# Mutating a minibinder against a Bdellovibrio glyoxalase superfamily protein

Target sequence: MTRSRIESLKTRAKLLQKSKAKNGEQIQLKDALNKIANLSGFENWRELKHTLEVNDLLINPRGRGPQTLPWFKSYAEALAFRDESNGILVPYQKDFFVADEDYLKALNLDAQDPDLLKVGRNWAEPKDKAAWERLLQRMTKES

Starting binder: PNYKGRRFTSGELVDELLAHFSLESDAELERILRENFGYSDEQARLMKIYVRFQMRRLRAEAAQ

Structure prediction before any mutation:
């Protein structure tokens, strides 16, 4: 899903570049990509791409969408449920869901991963932001 | 959040359970979740807690 959406946005950027060229204005592809990102509410293309990749991974780990999980529109309710269940609170867009150990396996994460332990079980408010960024980079890296 | 052939939100799951099953005991609820809805052992335990959490909310709303 995210790869298809990213390719669609790249196509829009290429069309913008062609449109500018027809009007006598040559721009670099990187500038067109950043413009598309700005129109979508992001500071630049790198930020847009990273955000889309993270969201796609969290909701559909490695193409293996999770079974129905406890879903909440309220952070307060999600947090109360996370505390009662000792689950993993995951933010997604404006909503939240609470996941289990099978979700970690779908992300190819070891439950004993040192960075995971540092982050804690509330990913909306990671206990260690550097550990969180390292986790995200490893999870979004292609290999 | 729903992905299988019959699409259920977590809220719809609670409604389905309350409409068609007696939810008197934790063990029975976990069994229904595993056997009738196909959850794994770990997921059935999480979803049981969720169902009980939502039932308390619904009872609180009905008491208002």
């Amino acid at each position: 899903m995210t790869r298809s959406r990213i390719e669609s946005l790249k196509t829009r950027a290429k069309l913008l570049q062609k449109s500018k060229a027809k009007n006598g204005e040559q721009i670099q592809l990187k500038d067109a990509l950043n413009k598309i990102a700005n129109l979508s509410g992001f500071e630049n293309w790198r930020e847009l791409k990273h955000t889309l990749e993270v969201n796609d991974l969290l909701i559909n780990p490695r193409g293996r969408g999770p079974q129905t999980l406890p879903w909440f529109k309220s952070y307060a309710e999600a947090l109360a449920f996370r505390d009662e269940s000792n689950g993993i609170l995951v933010p997604y867009q404006k909503d939240f869901f609470v996941a289990d150990e099978d979700y970690l396996k779908a992300l190819n994460l070891d439950a004993q991963d040192p960075d995971l332990l540092k982050v804690g079980r509330n990913w909306a408010e990671p206990k260690d932001k550097a550990a969180w960024e390292r986790l995200l980079q490893r999870m979004t890296k292609e290999s | 959040p729903n992905y299988k052939g019959r699409r259920f939100t977590s809220g719809e799951l609670v409604d389905e359970l309350l409409a068609h099953f007696s939810l008197e005991s934790d063990a029975e609820l976990e069994r229904i979740l595993r056997e009738n809805f196909g959850y794994s052992d770990e997921q059935a335990r999480l979803m049981k807690i969720y169902v009980r959490f939502q039932m308390r909310r619904l009872r609180a709303e009905a008491a208002q």

Every structure and binding effect here is a model prediction, not an experimental finding.

## 1. Positions 42, 46 and 48

Q: What does E42->Q + L46->N + K48->R, all in the binder's third helix, do to the starting design, our first reference?

A: Predicted binding is much weaker. Binder L46 rests against target P70, F81, V98, A99 and D100, a mostly nonpolar patch, whereas polar N46 only grazes D100. Q42 removes a like-charge pairing with target D100 and D102, but loses a hydrogen bond to the E101 backbone. Position 48 makes no lasting contact either way.

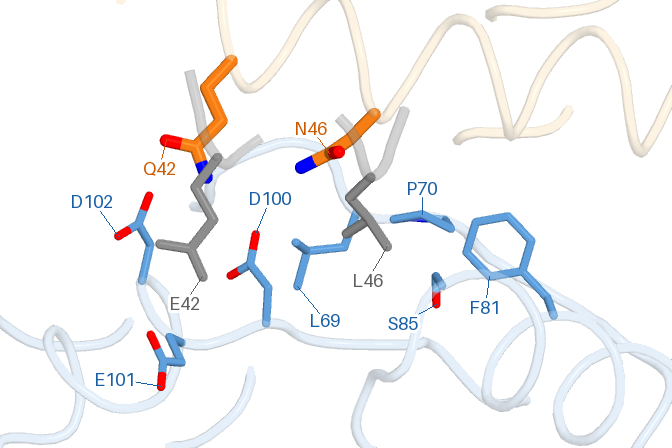
L46->N and E42->Q near target P70, F81 and D100, with old side chains gray, new ones orange and target residues blue. Only one of the repeated predictions is pictured each time, with dashes for its possible hydrogen bonds; the discussion ignores those that don't recur across predictions.

## 2. Positions 3, 50 and 56

Q: How does Y3->R + Y50->P + R56->V fare?

A: The mutant is predicted to bind far more weakly, and its placement is uncertain. In the reference's third helix, Y50 lies against target P70, F72 and F81, and R56 forms a salt bridge with target E84. Proline may distort that helix, and valine cannot pair charges. Y3, in the first strand, has no steady contact to lose.

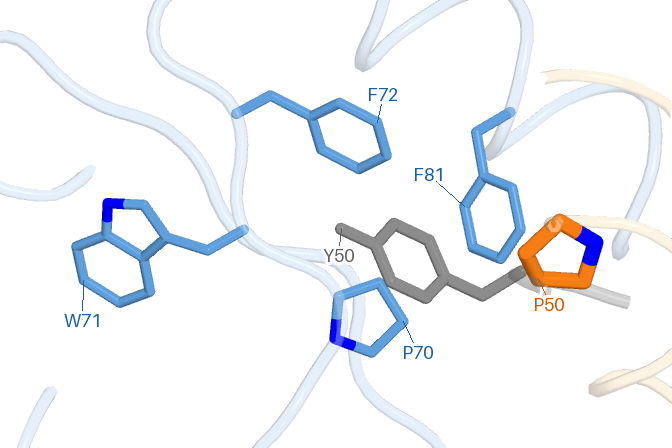
Y50->P, laid onto the reference pose, beside target P70, F72 and F81.

## 3. Positions 10 and 53

Q: What follows from S10->Y + F53->K?

A: Predicted binding falls sharply, with no reliable pose. S10, in the binder's first helix, hydrogen-bonds to the target's W71 backbone, where tyrosine may be too bulky. Lysine would put a charge where third-helix F53 meets nonpolar target A80 and F81.

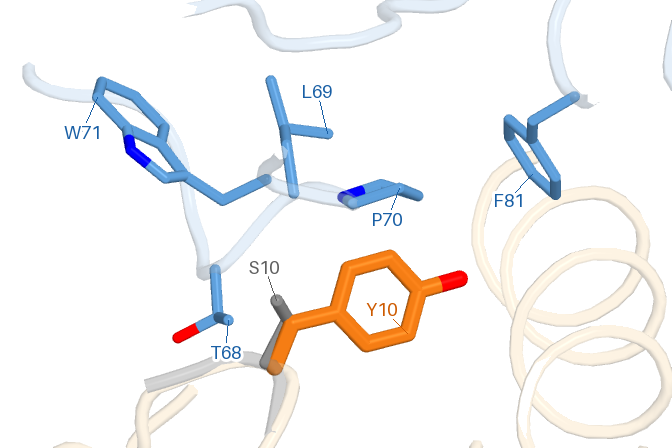
S10->Y, laid onto the reference pose, near target T68 through W71.

## 4. Positions 40, 49 and 50

Q: Where does S40->G + I49->M + Y50->D lead?

A: To weaker predicted binding. In the binder loop before the third helix, glycine gives up S40's hydrogen bond to target D102. M49 keeps I49's contacts with target F81 and S85 but not E84. D50 loses target F72, and its charge probably suits these nonpolar rings poorly.

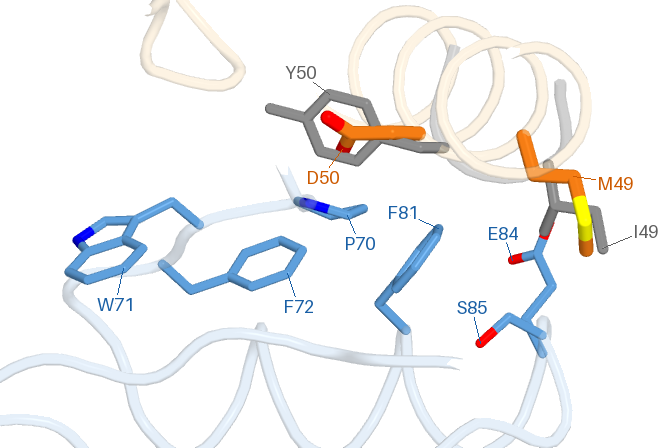
Y50->D and I49->M beside target F72, F81, E84 and S85.

## 5. Positions 3, 40 and 42

Q: What about Y3->E + S40->I + E42->W?

A: Predicted binding is far weaker, and no dependable pose emerges. Isoleucine cannot replace binder S40's hydrogen bond to target D102, and tryptophan may fit badly against the acidic target loop that E42 touches.

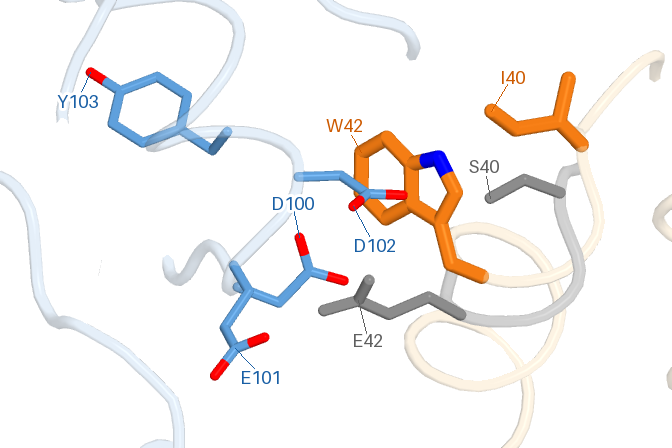
E42->W and S40->I near target D100, E101 and D102.

## 6. Positions 1, 3 and 46

Q: How does P1->K + Y3->W + L46->D compare with the reference?

A: It is much weaker in predicted binding and cannot be placed reliably. The first-strand positions have little target contact to lose. The likelier problem is binder D46, which would bring negative charge into leucine's nonpolar site, next to target D100.

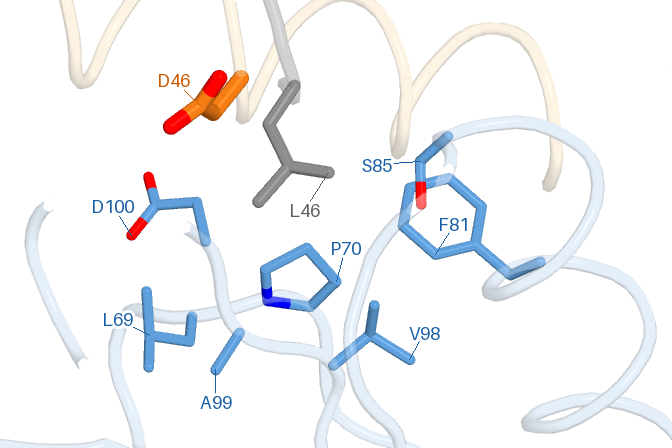
L46->D among target P70, F81, V98 and D100.

## 7. Positions 41 and 43

Q: What happens with D41->H + Q43->S, early in the third helix?

A: Predicted binding is stronger, and this mutant becomes the reference. Binder Q43 only brushes target Q67, D100 and D102, while the shorter serine hydrogen-bonds to them. Position 41 stays out of steady contact, though removing its charge near an acidic surface may also help. The mutations are not tested separately.

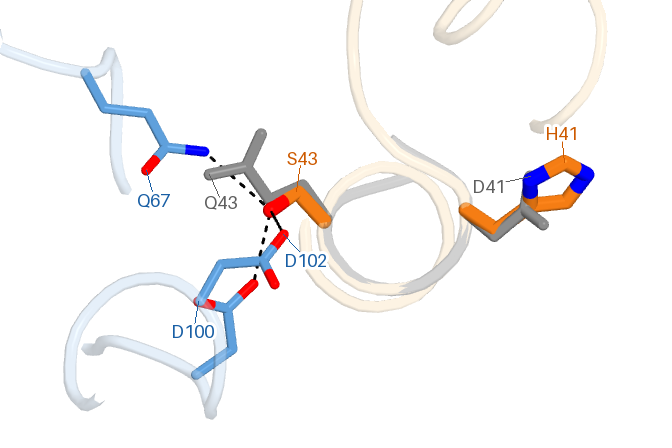
Q43->S and D41->H near target Q67, D100 and D102.

## 8. Positions 39, 45 and 57

Q: What is the effect of Y39->T + R45->P + R57->H?

A: Predicted binding drops steeply. Binder loop residue Y39 hydrogen-bonds to the target's T68 backbone, which threonine seems too short to reach. H57 loses R57's salt bridge with target E77. R45 hardly touches the target, but proline there may disturb the third helix.

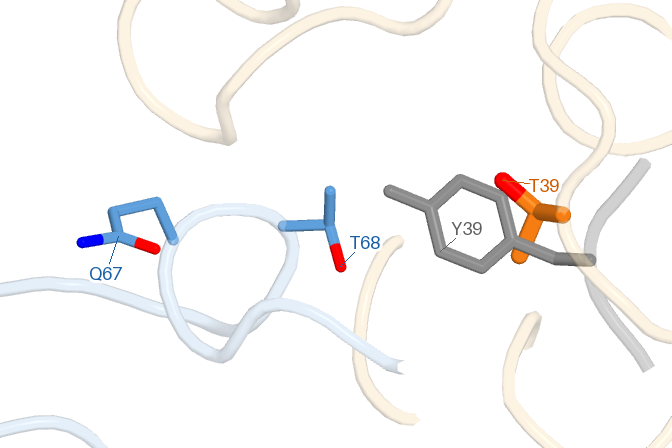
Y39->T beside target Q67 and T68.

## 9. Positions 43 and 50

Q: What comes of S43->K + Y50->V?

A: Far weaker predicted binding, with an unsettled pose. Lysine might seem to suit target D100 and D102, but may be too long for binder S43's niche. Valine offers target P70, F72 and F81 much less surface than tyrosine. Either could be responsible.

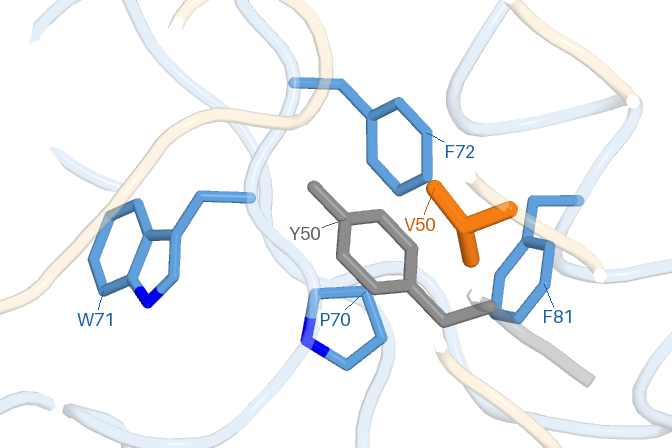
Y50->V beside target P70, F72 and F81.

## 10. Positions 40, 50 and 54

Q: How does the binder respond to S40->G + Y50->F + Q54->L?

A: Its predicted binding weakens. F50 keeps tyrosine's contacts, and third-helix Q54 has only a faint touch on target F72 to lose. Glycine again forfeits the hydrogen bond to target D102, a plausible cause. Binder F8 and S10 also lose their bonds to the target backbone region around T68 and W71.

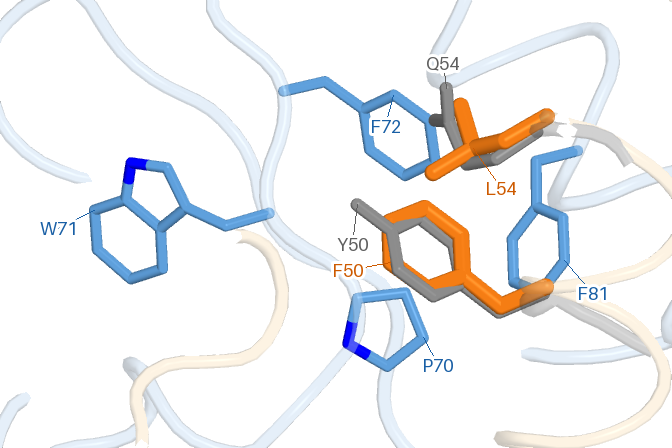
Y50->F and Q54->L near target P70, F72 and F81.

## 11. Positions 7, 8 and 50

Q: What does R7->Y + F8->L + Y50->F bring?

A: Stronger predicted binding, making this the new reference. In the binder's second strand, Y7 hydrogen-bonds to target T68, where R7 bonded to the P66 backbone. L8 preserves the backbone hydrogen bond to T68, and binder P1 now rests on that residue too. F50 still meets target P70, F72 and F81, so the hydroxyl appears dispensable. No single mutation can be credited.

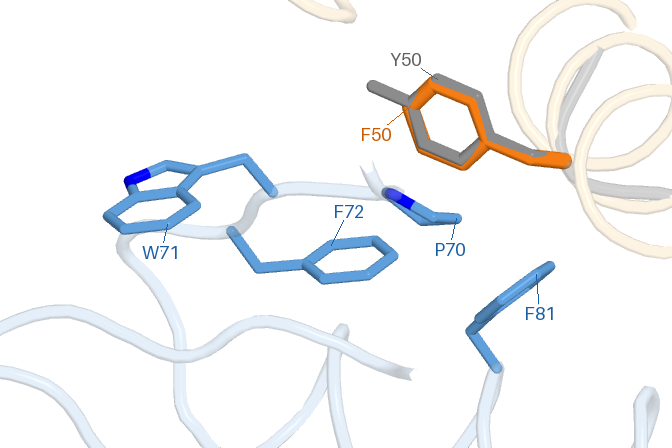
Y50->F beside target P70, F72 and F81.

## 12. Positions 46 and 49

Q: How does L46->N + I49->A turn out?

A: Predicted binding is weaker. Of leucine's target partners, N46 keeps only D100, while A49 retains F81 but loses E84 and S85. Both mutations strip nonpolar bulk from the binder's helix face, probably leaving it less well packed.

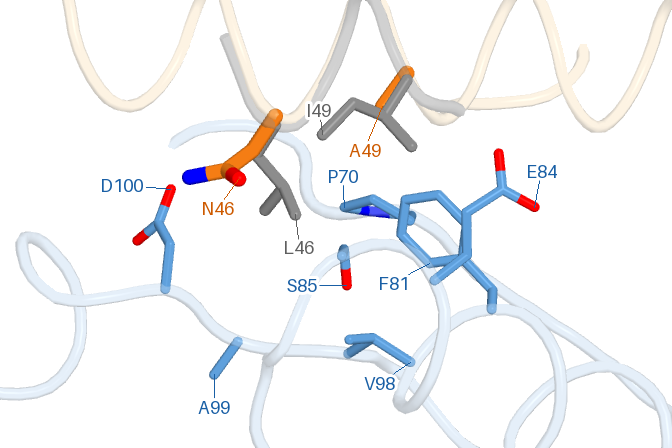
L46->N and I49->A near target P70, F81, S85 and V98.

## 13. Positions 8, 53 and 57

Q: What changes with L8->V + F53->M + R57->H?

A: The model predicts much weaker binding. Binder V8 loses the backbone hydrogen bond to target T68, and neighbouring Y7 loses its bond too, suggesting a shifted strand. M53 touches target F81 but no longer A80, and H57 gives up a faint contact with target E77.

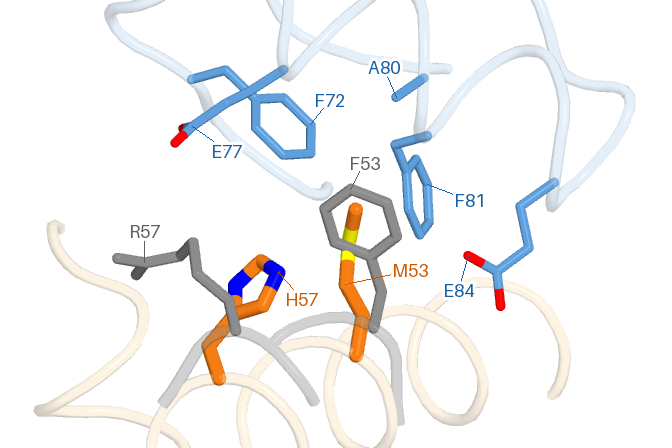
F53->M and R57->H near target E77, A80 and F81.

## 14. Positions 39, 43 and 50

Q: Where does Y39->M + S43->E + F50->M leave the design?

A: With weaker predicted binding. Binder M39 touches target T68 but loses tyrosine's hydrogen bond. E43 leaves target D100 for R64 and T68, perhaps repelled by the like charge. Flexible M50 misses target F72, which the ring reaches.

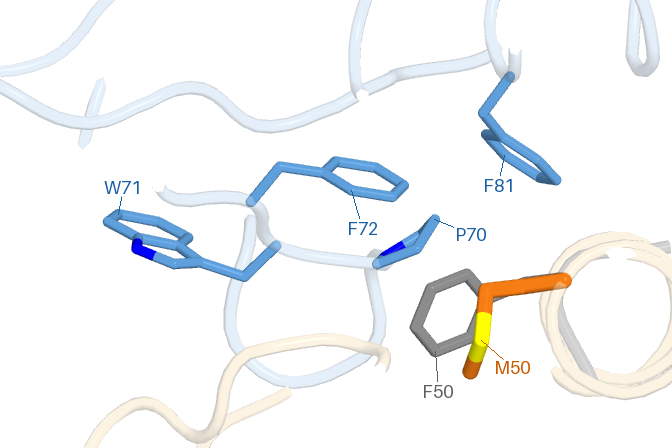
F50->M beside target P70, F72 and F81.

## 15. Positions 10 and 54

Q: What do we get from S10->M + Q54->M?

A: A large loss in predicted binding. Binder M10 only skims target T68 through W71, without serine's hydrogen bond, and Y7 and L8 lose their bonds to T68. M54 makes no steady contact. As with tyrosine earlier, a large residue at position 10 may crowd the target loop.

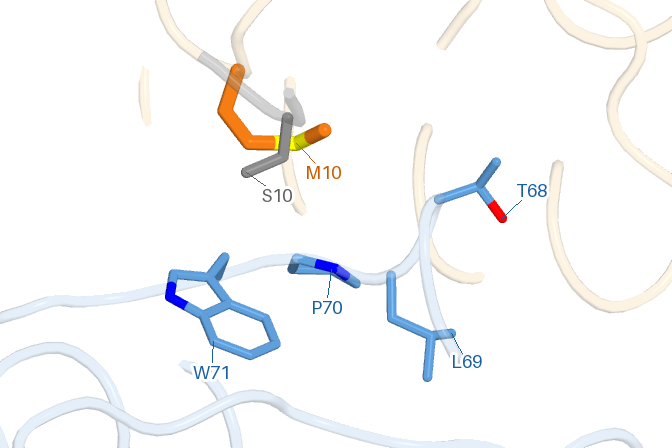
S10->M along target T68, L69, P70 and W71.

## 16. Positions 7 and 53

Q: How does Y7->W + F53->Y perform?

A: Predicted binding is much weaker. Binder W7 lies along target P66, Q67 and T68 but lacks tyrosine's hydrogen bond. Y53 keeps target F81 and loses A80, perhaps because of its added hydroxyl. These modest contact changes do not fully explain so large a drop.

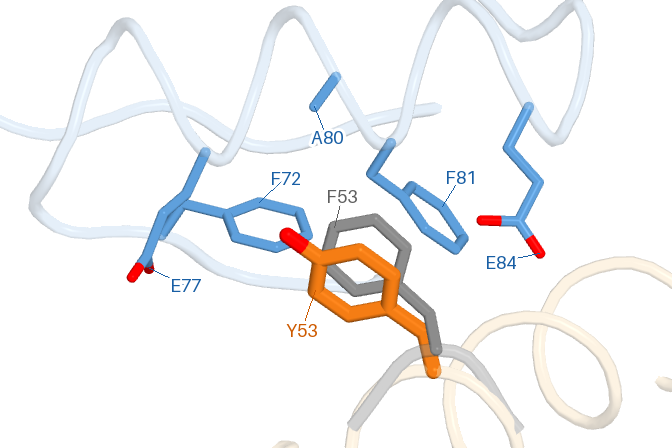
F53->Y near target A80 and F81.

## 17. Positions 50 and 57

Q: What results from F50->L + R57->K?

A: Predicted binding weakens greatly, although binder L50 keeps phenylalanine's partners and K57 gains a salt bridge with target E77. Farther away, binder Y7, L8 and Y39 all lose hydrogen bonds to target T68. The smaller side chain at 50 may shift the binder, but the local contacts give no clear reason.

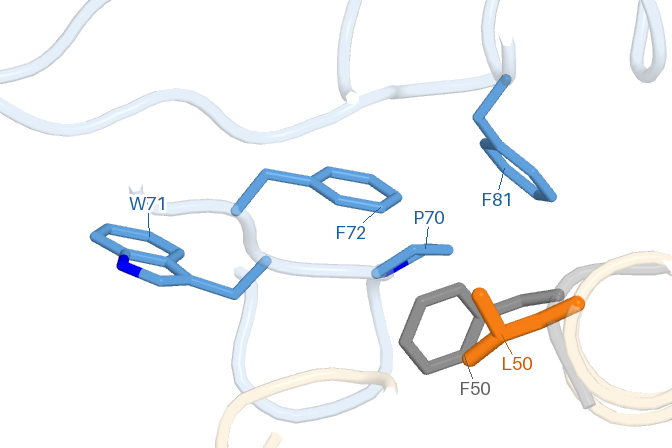
F50->L beside target P70, F72 and F81.

## What the predictions favor

The best design is mutant 11, carrying R7->Y + F8->L + D41->H + Q43->S + Y50->F. Its modelled interface is confident, and its predicted binding is much stronger than the starting design's.

Final binder: PNYKGRYLTSGELVDELLAHFSLESDAELERILRENFGYSHESARLMKIFVRFQMRRLRAEAAQ

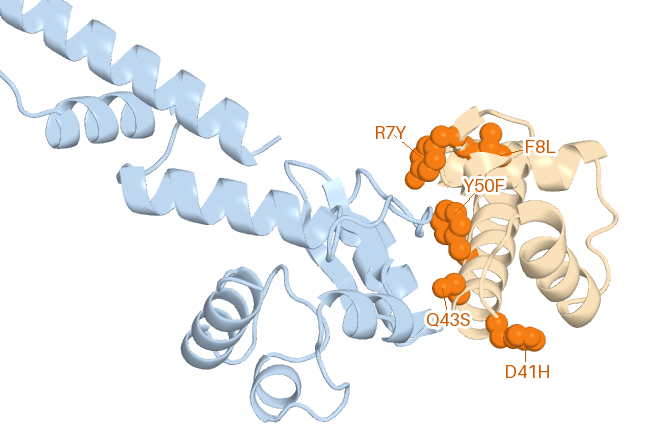
The final complex, with the target pale blue, the binder pale orange and side chains that differ from the start as orange spheres.

Because mutations come in groups, these preferences are inferences. The predictions favor a nonpolar third-helix face over the target's P70, F72, A80, F81 and V98: leucine at binder position 46, methionine at 47, isoleucine at 49, an aromatic ring at 50 and phenylalanine at 53. At its edge, binder R56 pairs with target E84.

Around this core, they favor well-fitted hydrogen bonds. Binder Y7, Y39 and the backbone of position 8 hold target T68. Small serines suit binder position 10, against the target's W71 backbone, and positions 40 and 43, against target D102 and D100.

The predictions disfavor polar or charged replacements at binder positions 46 and 53, nonaromatic residues at 50, prolines within the third helix, bulky replacements for the serines, and changes that give up the hydrogen bonds to target T68.